# Mutating an antibody Fv against an AraC family regulator

The target is an AraC family transcriptional regulator from Bacillota, possibly a single domain of it.

Target sequence: MERVVSFYVDCRAPEEVAWNLMRSWVTQNITDYKARRYIGCAPKGHHPDGDEHHSNEDIGSHEYMAQMFIFEDEGKNDTFFNADICEAPVGLFLVGDVVMNEFNDDGTIDIGTSMQKAYGVMAECLKDMGDYEFELKERPYFEEHIFSNEWFNGKGDLAGFKLWLPIRKI

Starting Fv, numbered sequentially along each chain: VH: EVKLLESGPGLVQPSQTLSLTCTVSGFSSKKYLNSWVRQPPGKGLEWIAAISYKGKTYYNSALKSRLSINRDTSKSQVFLKMNSLQTEDTAIYFCTRLDFSGKRDYWGPGTMVTVSS VL: DIQMTQSPPSLSASLGDKVTITCQASQDIFVDLAWYQQKPGKAPRQLIRYADKLMLGTPSRFSGSGSGRDFSFSISNVASEDIASYYCLQALNLFTFGAGTKLEIK

Folding the sequences together gives this model.
Amino acid sequence: MERVVSFYVDCRAPEEVAWNLMRSWVTQNITDYKARRYIGCAPKGHHPDGDEHHSNEDIGSHEYMAQMFIFEDEGKNDTFFNADICEAPVGLFLVGDVVMNEFNDDGTIDIGTSMQKAYGVMAECLKDMGDYEFELKERPYFEEHIFSNEWFNGKGDLAGFKLWLPIRKI
Amino acid sequence: EVKLLESGPGLVQPSQTLSLTCTVSGFSSKKYLNSWVRQPPGKGLEWIAAISYKGKTYYNSALKSRLSINRDTSKSQVFLKMNSLQTEDTAIYFCTRLDFSGKRDYWGPGTMVTVSS
Amino acid sequence: DIQMTQSPPSLSASLGDKVTITCQASQDIFVDLAWYQQKPGKAPRQLIRYADKLMLGTPSRFSGSGSGRDFSFSISNVASEDIASYYCLQALNLFTFGAGTKLEIK
Repeated sequence: MERVVSFYVDCRAPEEVAWNLMRSWVTQNITDYKARRYIGCAPKGHHPDGDEHHSNEDIGSHEYMAQMFIFEDEGKNDTFFNADICEAPVGLFLVGDVVMNEFNDDGTIDIGTSMQKAYGVMAECLKDMGDYEFELKERPYFEEHIFSNEWFNGKGDLAGFKLWLPIRKI
Repeated sequence: EVKLLESGPGLVQPSQTLSLTCTVSGFSSKKYLNSWVRQPPGKGLEWIAAISYKGKTYYNSALKSRLSINRDTSKSQVFLKMNSLQTEDTAIYFCTRLDFSGKRDYWGPGTMVTVSS
Repeated sequence: DIQMTQSPPSLSASLGDKVTITCQASQDIFVDLAWYQQKPGKAPRQLIRYADKLMLGTPSRFSGSGSGRDFSFSISNVASEDIASYYCLQALNLFTFGAGTKLEIK
């Protein structure tokens, strides 16, 4: 049974907080933290307008969960109250690479468009498989982060990005 | 409508064991941390112990050898025991619960514990 | 264990002032710092977590900033209901309160 350390955060811009907590934890508790698999999701999928910096009336607040795969006996004696050692997400997933070659006008990567294109490719792949369908209404999708080595020092960015789309056999 | 209420002995003698109960009602969130925090008269706050919704426990390092925190989820109760009481343990003892989903914390009114001969 | 040094221990302000309270951690705690308010005779209340994220119901005149070891808490436009003691709390590794700051209104 696969296990994860999980950081659940509910606030404005929760992704930054969750991943900072994760970085702090793994650098203190895991020897080979750069070689591990990191996934995240918004469990309820509640980005009503995609604007995370709305007013302080809690508009733009949402849940986020950063997770990293761990071995069975890791993390037993940690003292971080936010670190939840639990089972990895269950069920089947179709996993696909996100090709990050779409850009905004300012030259930054357009993650949203890149993900939409990856979804399209994966949907065609699923049709070719024939016996499976997406479960996106029943289960959340996950995003796998492949971090640069510099990210663990607070300086770098993503080196890669994958989508985990939930599926079931027909 | 969330309520926390501490109950305890009031007056205890040195070397005795303190037993405190926190009863929680009206709370519906699934993810939380329940803590005990004390405050000696006229002094600041000191965190003592915590137990998470999954039952994981955390203790103030200086007090850990004297502390035990437990829960009964069926009765919505959290318990604190502190052995070998001294006069310095005289304080108001608060039960508090941090609700991760609601972005809010809840506190009881506190219960005074006096350790005196 | 992580030590928290909070200053000043007390502070006197006029209505409408801006006041600032600081906490310094003995080691890097990233953003895992909360601020609490305790009004006289009442239980504490968490106002801010993760250094700068307001809890539900916290007025916008309260703010926090900082990361690493050095953190600040500010009240803009101080009101009479702000008479209280204020505490920081590190929550990275176990939990440690600062010694507190008592705010009085002139």

All structures and outcomes here are computed, not measured.

## Light L54F/L94I

Light Leu54 has no steady target contact, while light Leu94 packs against target Thr79 and shares a backbone hydrogen bond with it. Bottom line on L54F/L94I: predicted binding is about the same, so the starting design remains the template. Phe54 makes no lasting contact and Ile94 only grazes Thr79, which suggests this contact can loosen at little cost.

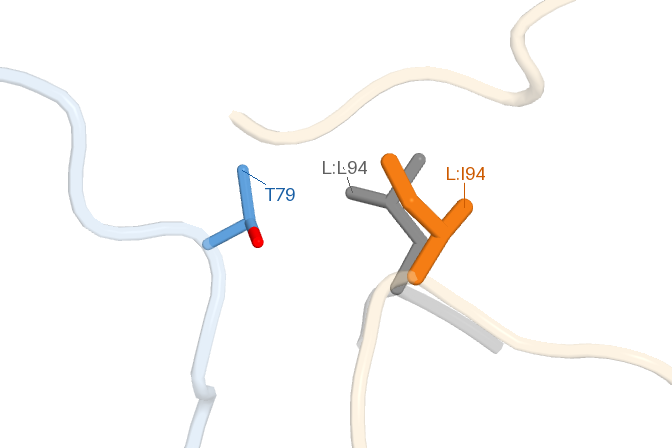
Light L94I beside target Thr79, with the old side chain gray, the new one orange and the target blue. Throughout, dashed lines are the polar contacts of just the one model drawn; the text counts only contacts that most of the models share.

## Light Y50L/F95Y

Light Tyr50 rests on target Val9 and Val17, and light Phe95 on target Phe81. In this mutant, predicted recognition is far poorer. No reliable bound arrangement emerges, and either mutation could be responsible.

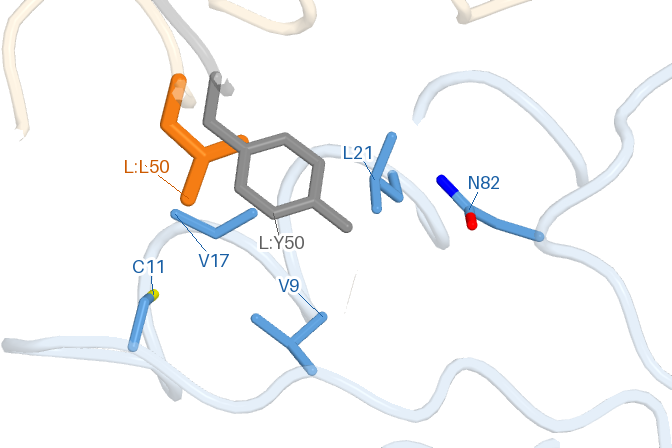
Light Y50L overlaid on the template's pose, near target Val9 and Val17.

## Heavy Y53G/K54H

Heavy Tyr53 hydrogen-bonds to target Asp84, and heavy Lys54 brushes target Asp84 and Cys86. Were the binder to take on Y53G/K54H, the expected result would be a large loss of binding. The complex is too uncertain to read contacts from. Glycine may loosen CDR-H2, but its effect cannot be separated from the histidine's.

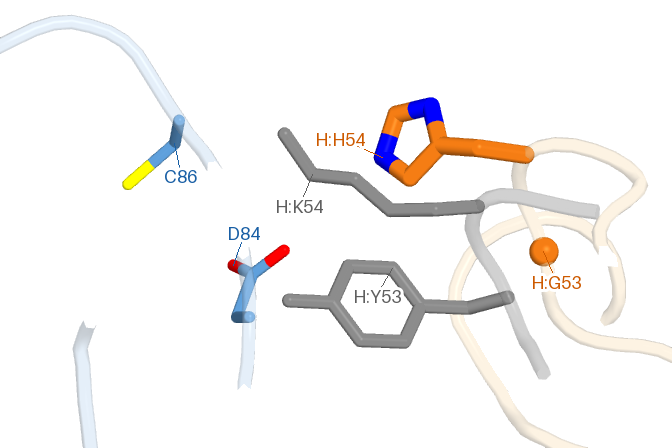
Heavy Y53G/K54H overlaid on the template's pose, near target Asp84 and Cys86.

## Heavy K31I/L33M

In CDR-H1, Lys31 has no stable partner, whereas Leu33 touches target Phe81. Bottom line on K31I/L33M: much poorer predicted binding. The Fv cannot be placed with confidence. Disturbed packing around Phe81 is plausible, though the lost charge could also matter.

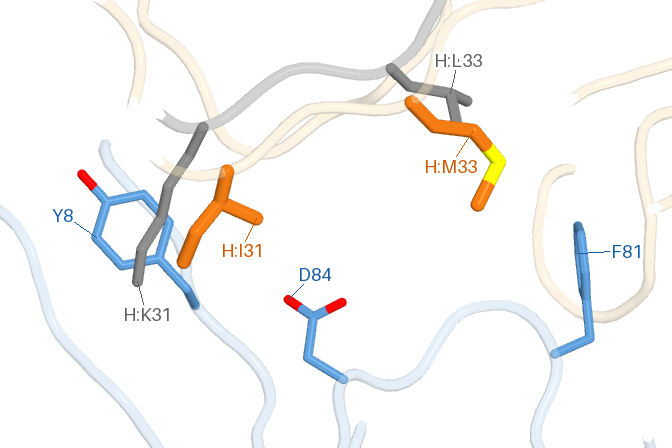
Heavy K31I/L33M with target Tyr8, Phe81 and Asp84.

## Light L92T

Light Leu92, in CDR-L3, lies against target Phe80. In the L92T mutant, modelled recognition is far poorer. There is no dependable pose, but a small, polar threonine probably cannot cover that ring as leucine does.

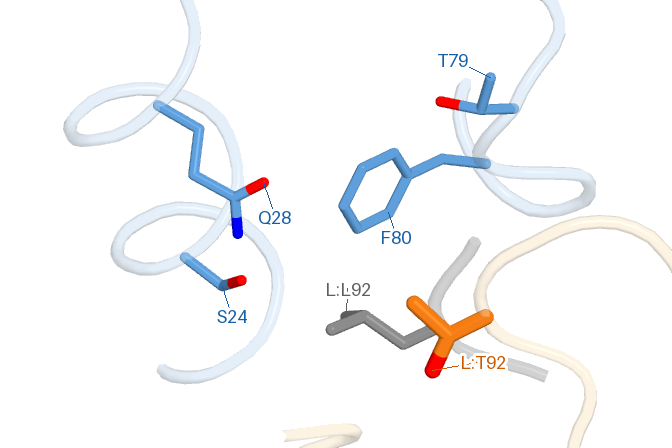
Light L92T with target Ser24, Gln28, Thr79 and Phe80.

## Light F30L/L56F

Light Phe30 has no consistent contact, and light Leu56 only skims target Asp58. Adopting F30L/L56F would be expected to weaken binding. The mutant's placement is uncertain, and the sparse original contacts do not explain the loss.

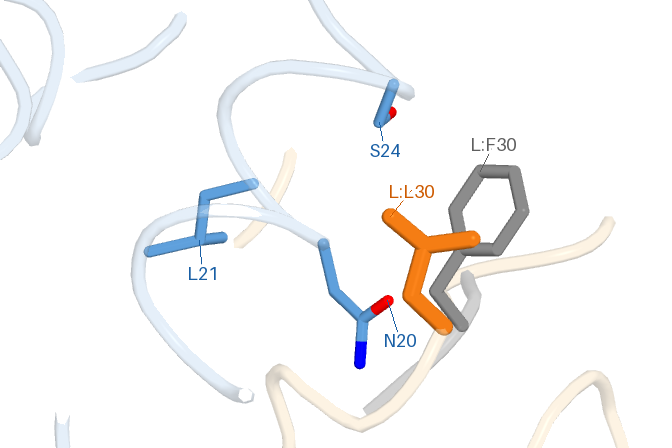
Light F30L overlaid on the template's pose, near target Asn20, Leu21 and Ser24.

## Light Y50L

Light Tyr50, the CDR-L2 residue covering target Val9 and Val17, now changes alone. Bottom line on Y50L: far poorer predicted binding. Again no convincing complex forms, so this mutation is damaging even without F95Y. The broad ring likely spans the target's strand and helix in a way leucine cannot.

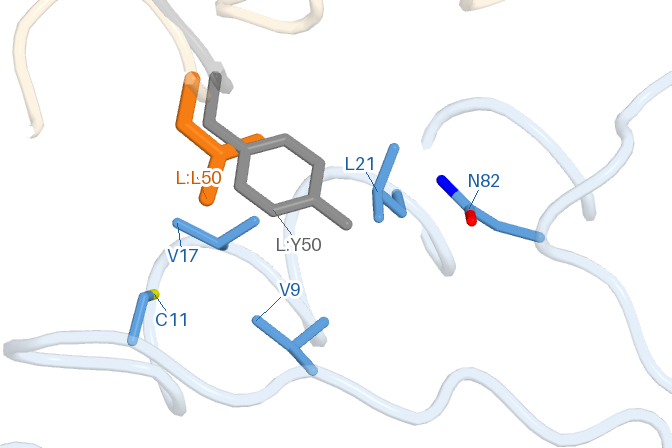
Light Y50L superimposed on the template's pose, with target Val9, Cys11, Val17 and Leu21.

## Heavy Y58K with light L92W

Heavy Tyr58 sits against target Thr79 and Phe81, and light Leu92 against target Phe80. In this mutant, predicted recognition is essentially intact, and the template stays.

Lys58 keeps only Phe81, while Trp92 reaches target Leu21, Ser24 and Trp25 as well as Phe80. Elsewhere, contacts with target Gln28 and Glu16 appear, but hydrogen bonds to target Asp78 and Thr79 vanish. The gains and losses may cancel.

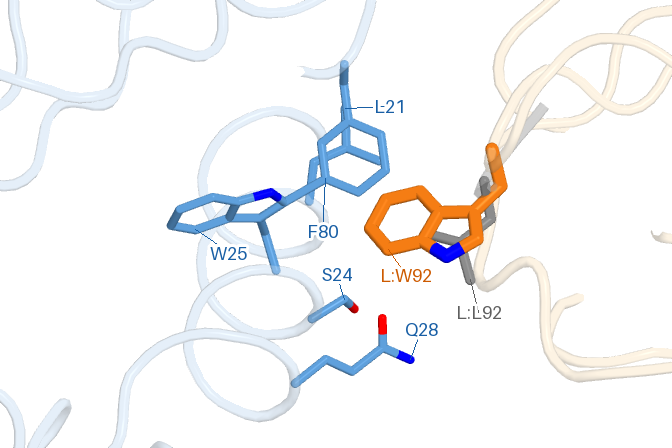
Light L92W with target Leu21, Ser24, Trp25, Gln28 and Phe80.

## Heavy Y53H/K56N

Heavy Tyr53 hydrogen-bonds to target Asp84, and heavy Lys56 holds target Asp78 through a salt bridge and a bond to its backbone. Were the binder to take on Y53H/K56N, computed binding would hardly change, so neither is kept. Both new residues lack steady contacts, implying that these polar links are dispensable.

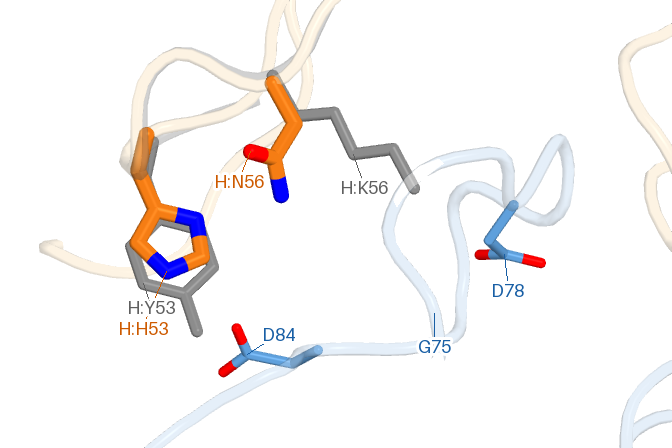
Heavy Y53H/K56N with target Gly75, Asp78 and Asp84.

## Heavy Y58F

This mutation removes the hydroxyl from heavy Tyr58, the CDR-H2 ring lying on target Thr79 and Phe81. Bottom line on Y58F: improved predicted binding, and the mutant becomes the template. Phe58 keeps both contacts and adds target Phe80. The less polar ring probably settles more easily against this aromatic loop.

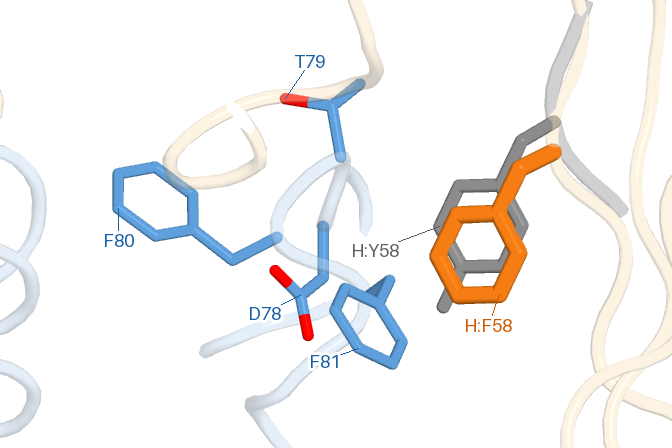
Heavy Y58F with target Asp78, Thr79, Phe80 and Phe81.

## Light F30V/F95M

In the new template, light Phe30 touches target Ser24, and light Phe95 meets target Phe81. In the F30V/F95M mutant, predicted recognition is better, and both mutations carry forward.

Val30 contacts target Asn20, and Met95 stays on Phe81. Heavy Phe100 gains target Asp84 and light Arg49 bonds to the backbone of target Asp10, although heavy Phe58 loses target Phe80. Slimmer side chains may let the Fv seat better, but neither mutation can take sole credit.

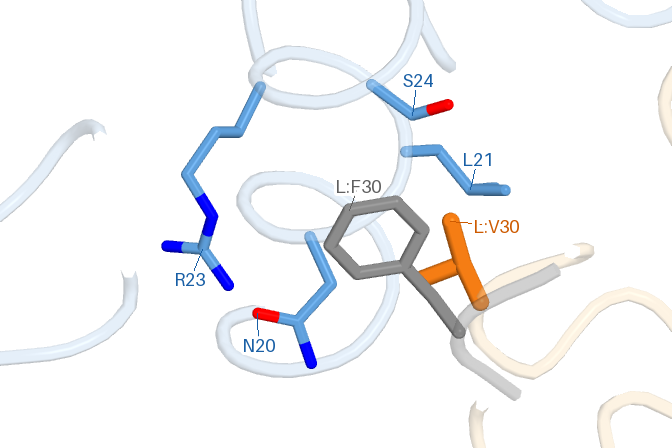
Light F30V with target Asn20, Leu21, Arg23 and Ser24.

## Light L94V

Light Leu94 still packs against target Thr79, with a hydrogen bond between their backbones. Taking on L94V would leave predicted binding about the same, so the template keeps leucine. Val94 preserves both interactions, while nearby contacts reshuffle around target Asp10 and Asn82. This position seems tolerant of different branched aliphatic residues.

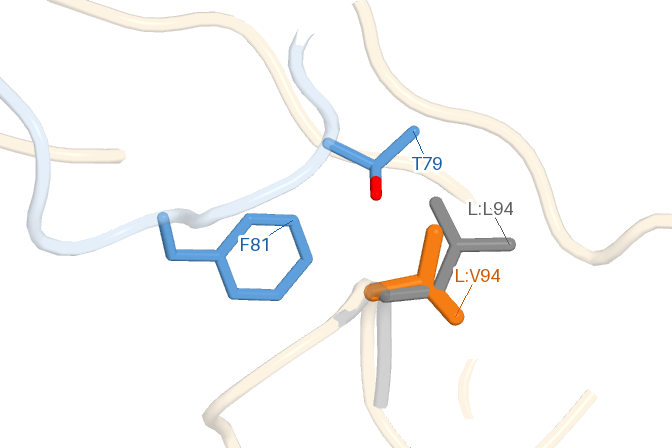
Light L94V with target Thr79 and Phe81.

## Light Y50M/N93Y

Light Tyr50 covers target Val9 and Val17, while light Asn93 hydrogen-bonds to target Thr79 and touches target Phe80. Bottom line on Y50M/N93Y: much poorer predicted binding. No trustworthy pose results. Losing the ring at 50 is the likely cause given Y50L, though Tyr93 may contribute.

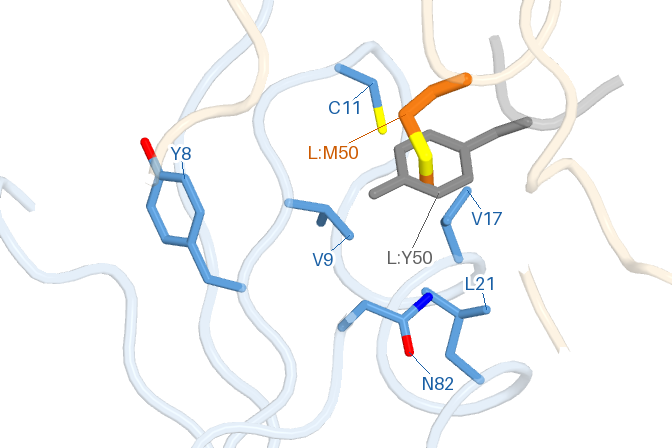
Light Y50M with target Tyr8, Val9, Val17 and Leu21.

## Light A91T

Light Ala91 puts its methyl group against target Phe81. In the A91T mutant, computed recognition is poorer. Thr91 still touches Phe81, but heavy Lys103 loses its packing and salt bridge with target Asp10. The added bulk may nudge the neighbouring CDR-H3 out of position.

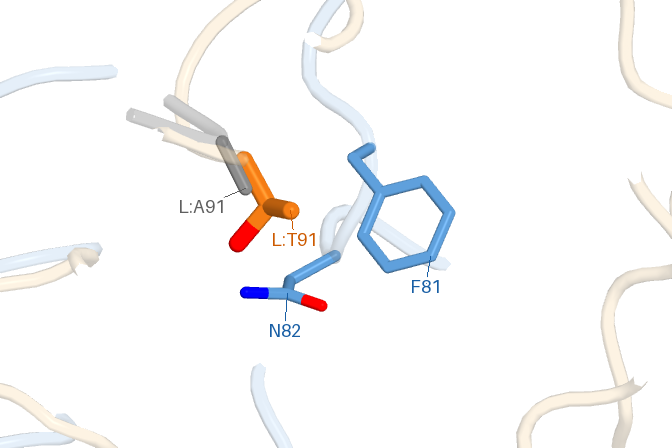
Light A91T with target Phe81 and Asn82.

## Heavy F100P with light Y50K

Heavy Phe100 lies against target Asn82 and Asp84, and light Tyr50 against target Val9 and Val17. Were the binder to take on both mutations, a large loss of binding would be expected. The binding mode is unresolved. Lysine brings charge to a hydrophobic patch and proline may distort CDR-H3, so either could hurt.

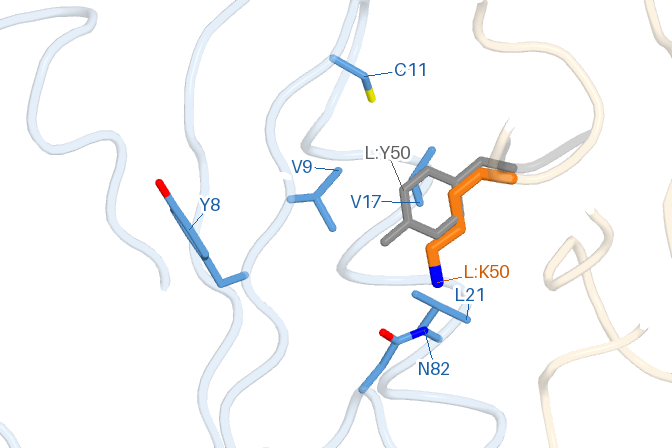
Light Y50K overlaid on the template's pose, near target Val9, Cys11 and Val17.

## Heavy S52K with light N93K

Heavy Ser52 has no steady contact, while light Asn93 engages target Thr79 and Phe80. Bottom line on this pair: improved predicted binding, and both join the template.

Lys52 hydrogen-bonds to the backbone of target Phe81 and Ala83 and forms a salt bridge with target Asp84, which loses its bridges to heavy Lys31 and Lys54. Lys93 keeps Phe80 and bonds to target Gln28, and heavy framework Trp47 now meets Phe81. Lysine's length probably brings new polar partners within reach, though the two contributions are not separated.

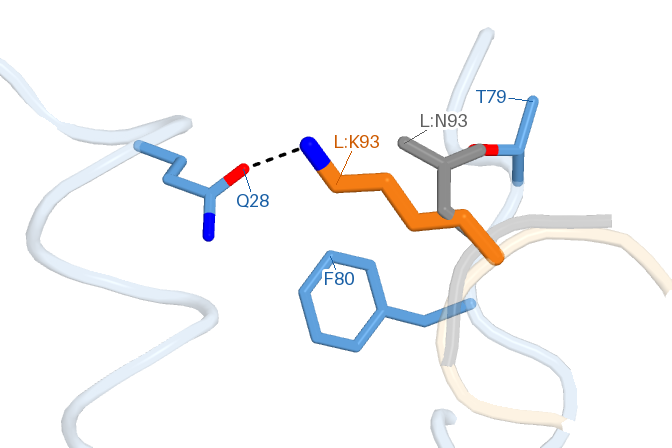
Light N93K with target Gln28, Thr79 and Phe80.

## Heavy K52S with light V31I

Heavy Lys52, bonded to target Phe81, Ala83 and Asp84, reverts to serine, while light Val31, on target Val17, becomes isoleucine. In this mutant, predicted recognition is poorer, and the template stands.

Ser52 has no lasting contact, Ile31 shifts to target Leu21, and heavy Lys31 regains its bridge to Asp84. That bridge apparently cannot replace Lys52's network, although V31I may share the blame.

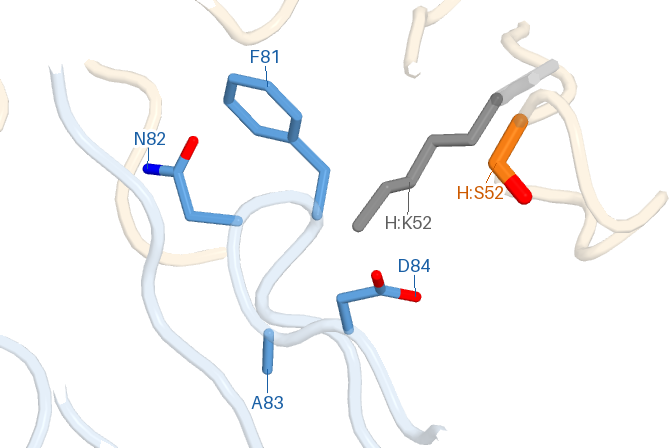
Heavy K52S with target Phe81, Asn82, Ala83 and Asp84.

## The resulting design

The best design carries heavy S52K/Y58F and light F30V/N93K/F95M. It is predicted to bind far better than the start, with a confidently modelled interface.

Its sequence: VH: EVKLLESGPGLVQPSQTLSLTCTVSGFSSKKYLNSWVRQPPGKGLEWIAAIKYKGKTFYNSALKSRLSINRDTSKSQVFLKMNSLQTEDTAIYFCTRLDFSGKRDYWGPGTMVTVSS VL: DIQMTQSPPSLSASLGDKVTITCQASQDIVVDLAWYQQKPGKAPRQLIRYADKLMLGTPSRFSGSGSGRDFSFSISNVASEDIASYYCLQALKLMTFGAGTKLEIK

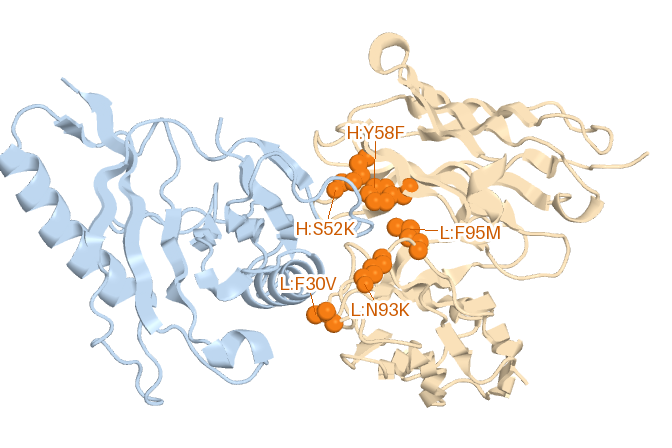
The whole complex, with the target pale blue, the binder pale orange and the mutated side chains as orange spheres.

## What this target wants

The predictions favor hydrophobic cover for the target's Thr79–Phe81 loop. Heavy Leu33, Trp47 and Phe58 and light Met95 surround target Phe81. On the light chain, position 92 suits a sizeable hydrophobe against target Phe80, 91 does better as alanine than threonine, and 94 accepts leucine, isoleucine or valine. Over target Val9 and Val17, keep light Tyr50, since every mutant replacing it fares far worse.

Around that core, the favored combination has heavy Lys52 reaching target Asp84 and the nearby backbone, light Lys93 reaching target Gln28, and a compact light Val30 beside the helix, though each arrived with a partner mutation. The polar contacts of heavy 53 and 56 look negotiable. Avoid a small polar residue at light 92, and be wary of heavy Y53G/K54H, K31I/L33M and F100P, all of which appear in mutants with much weaker predicted binding.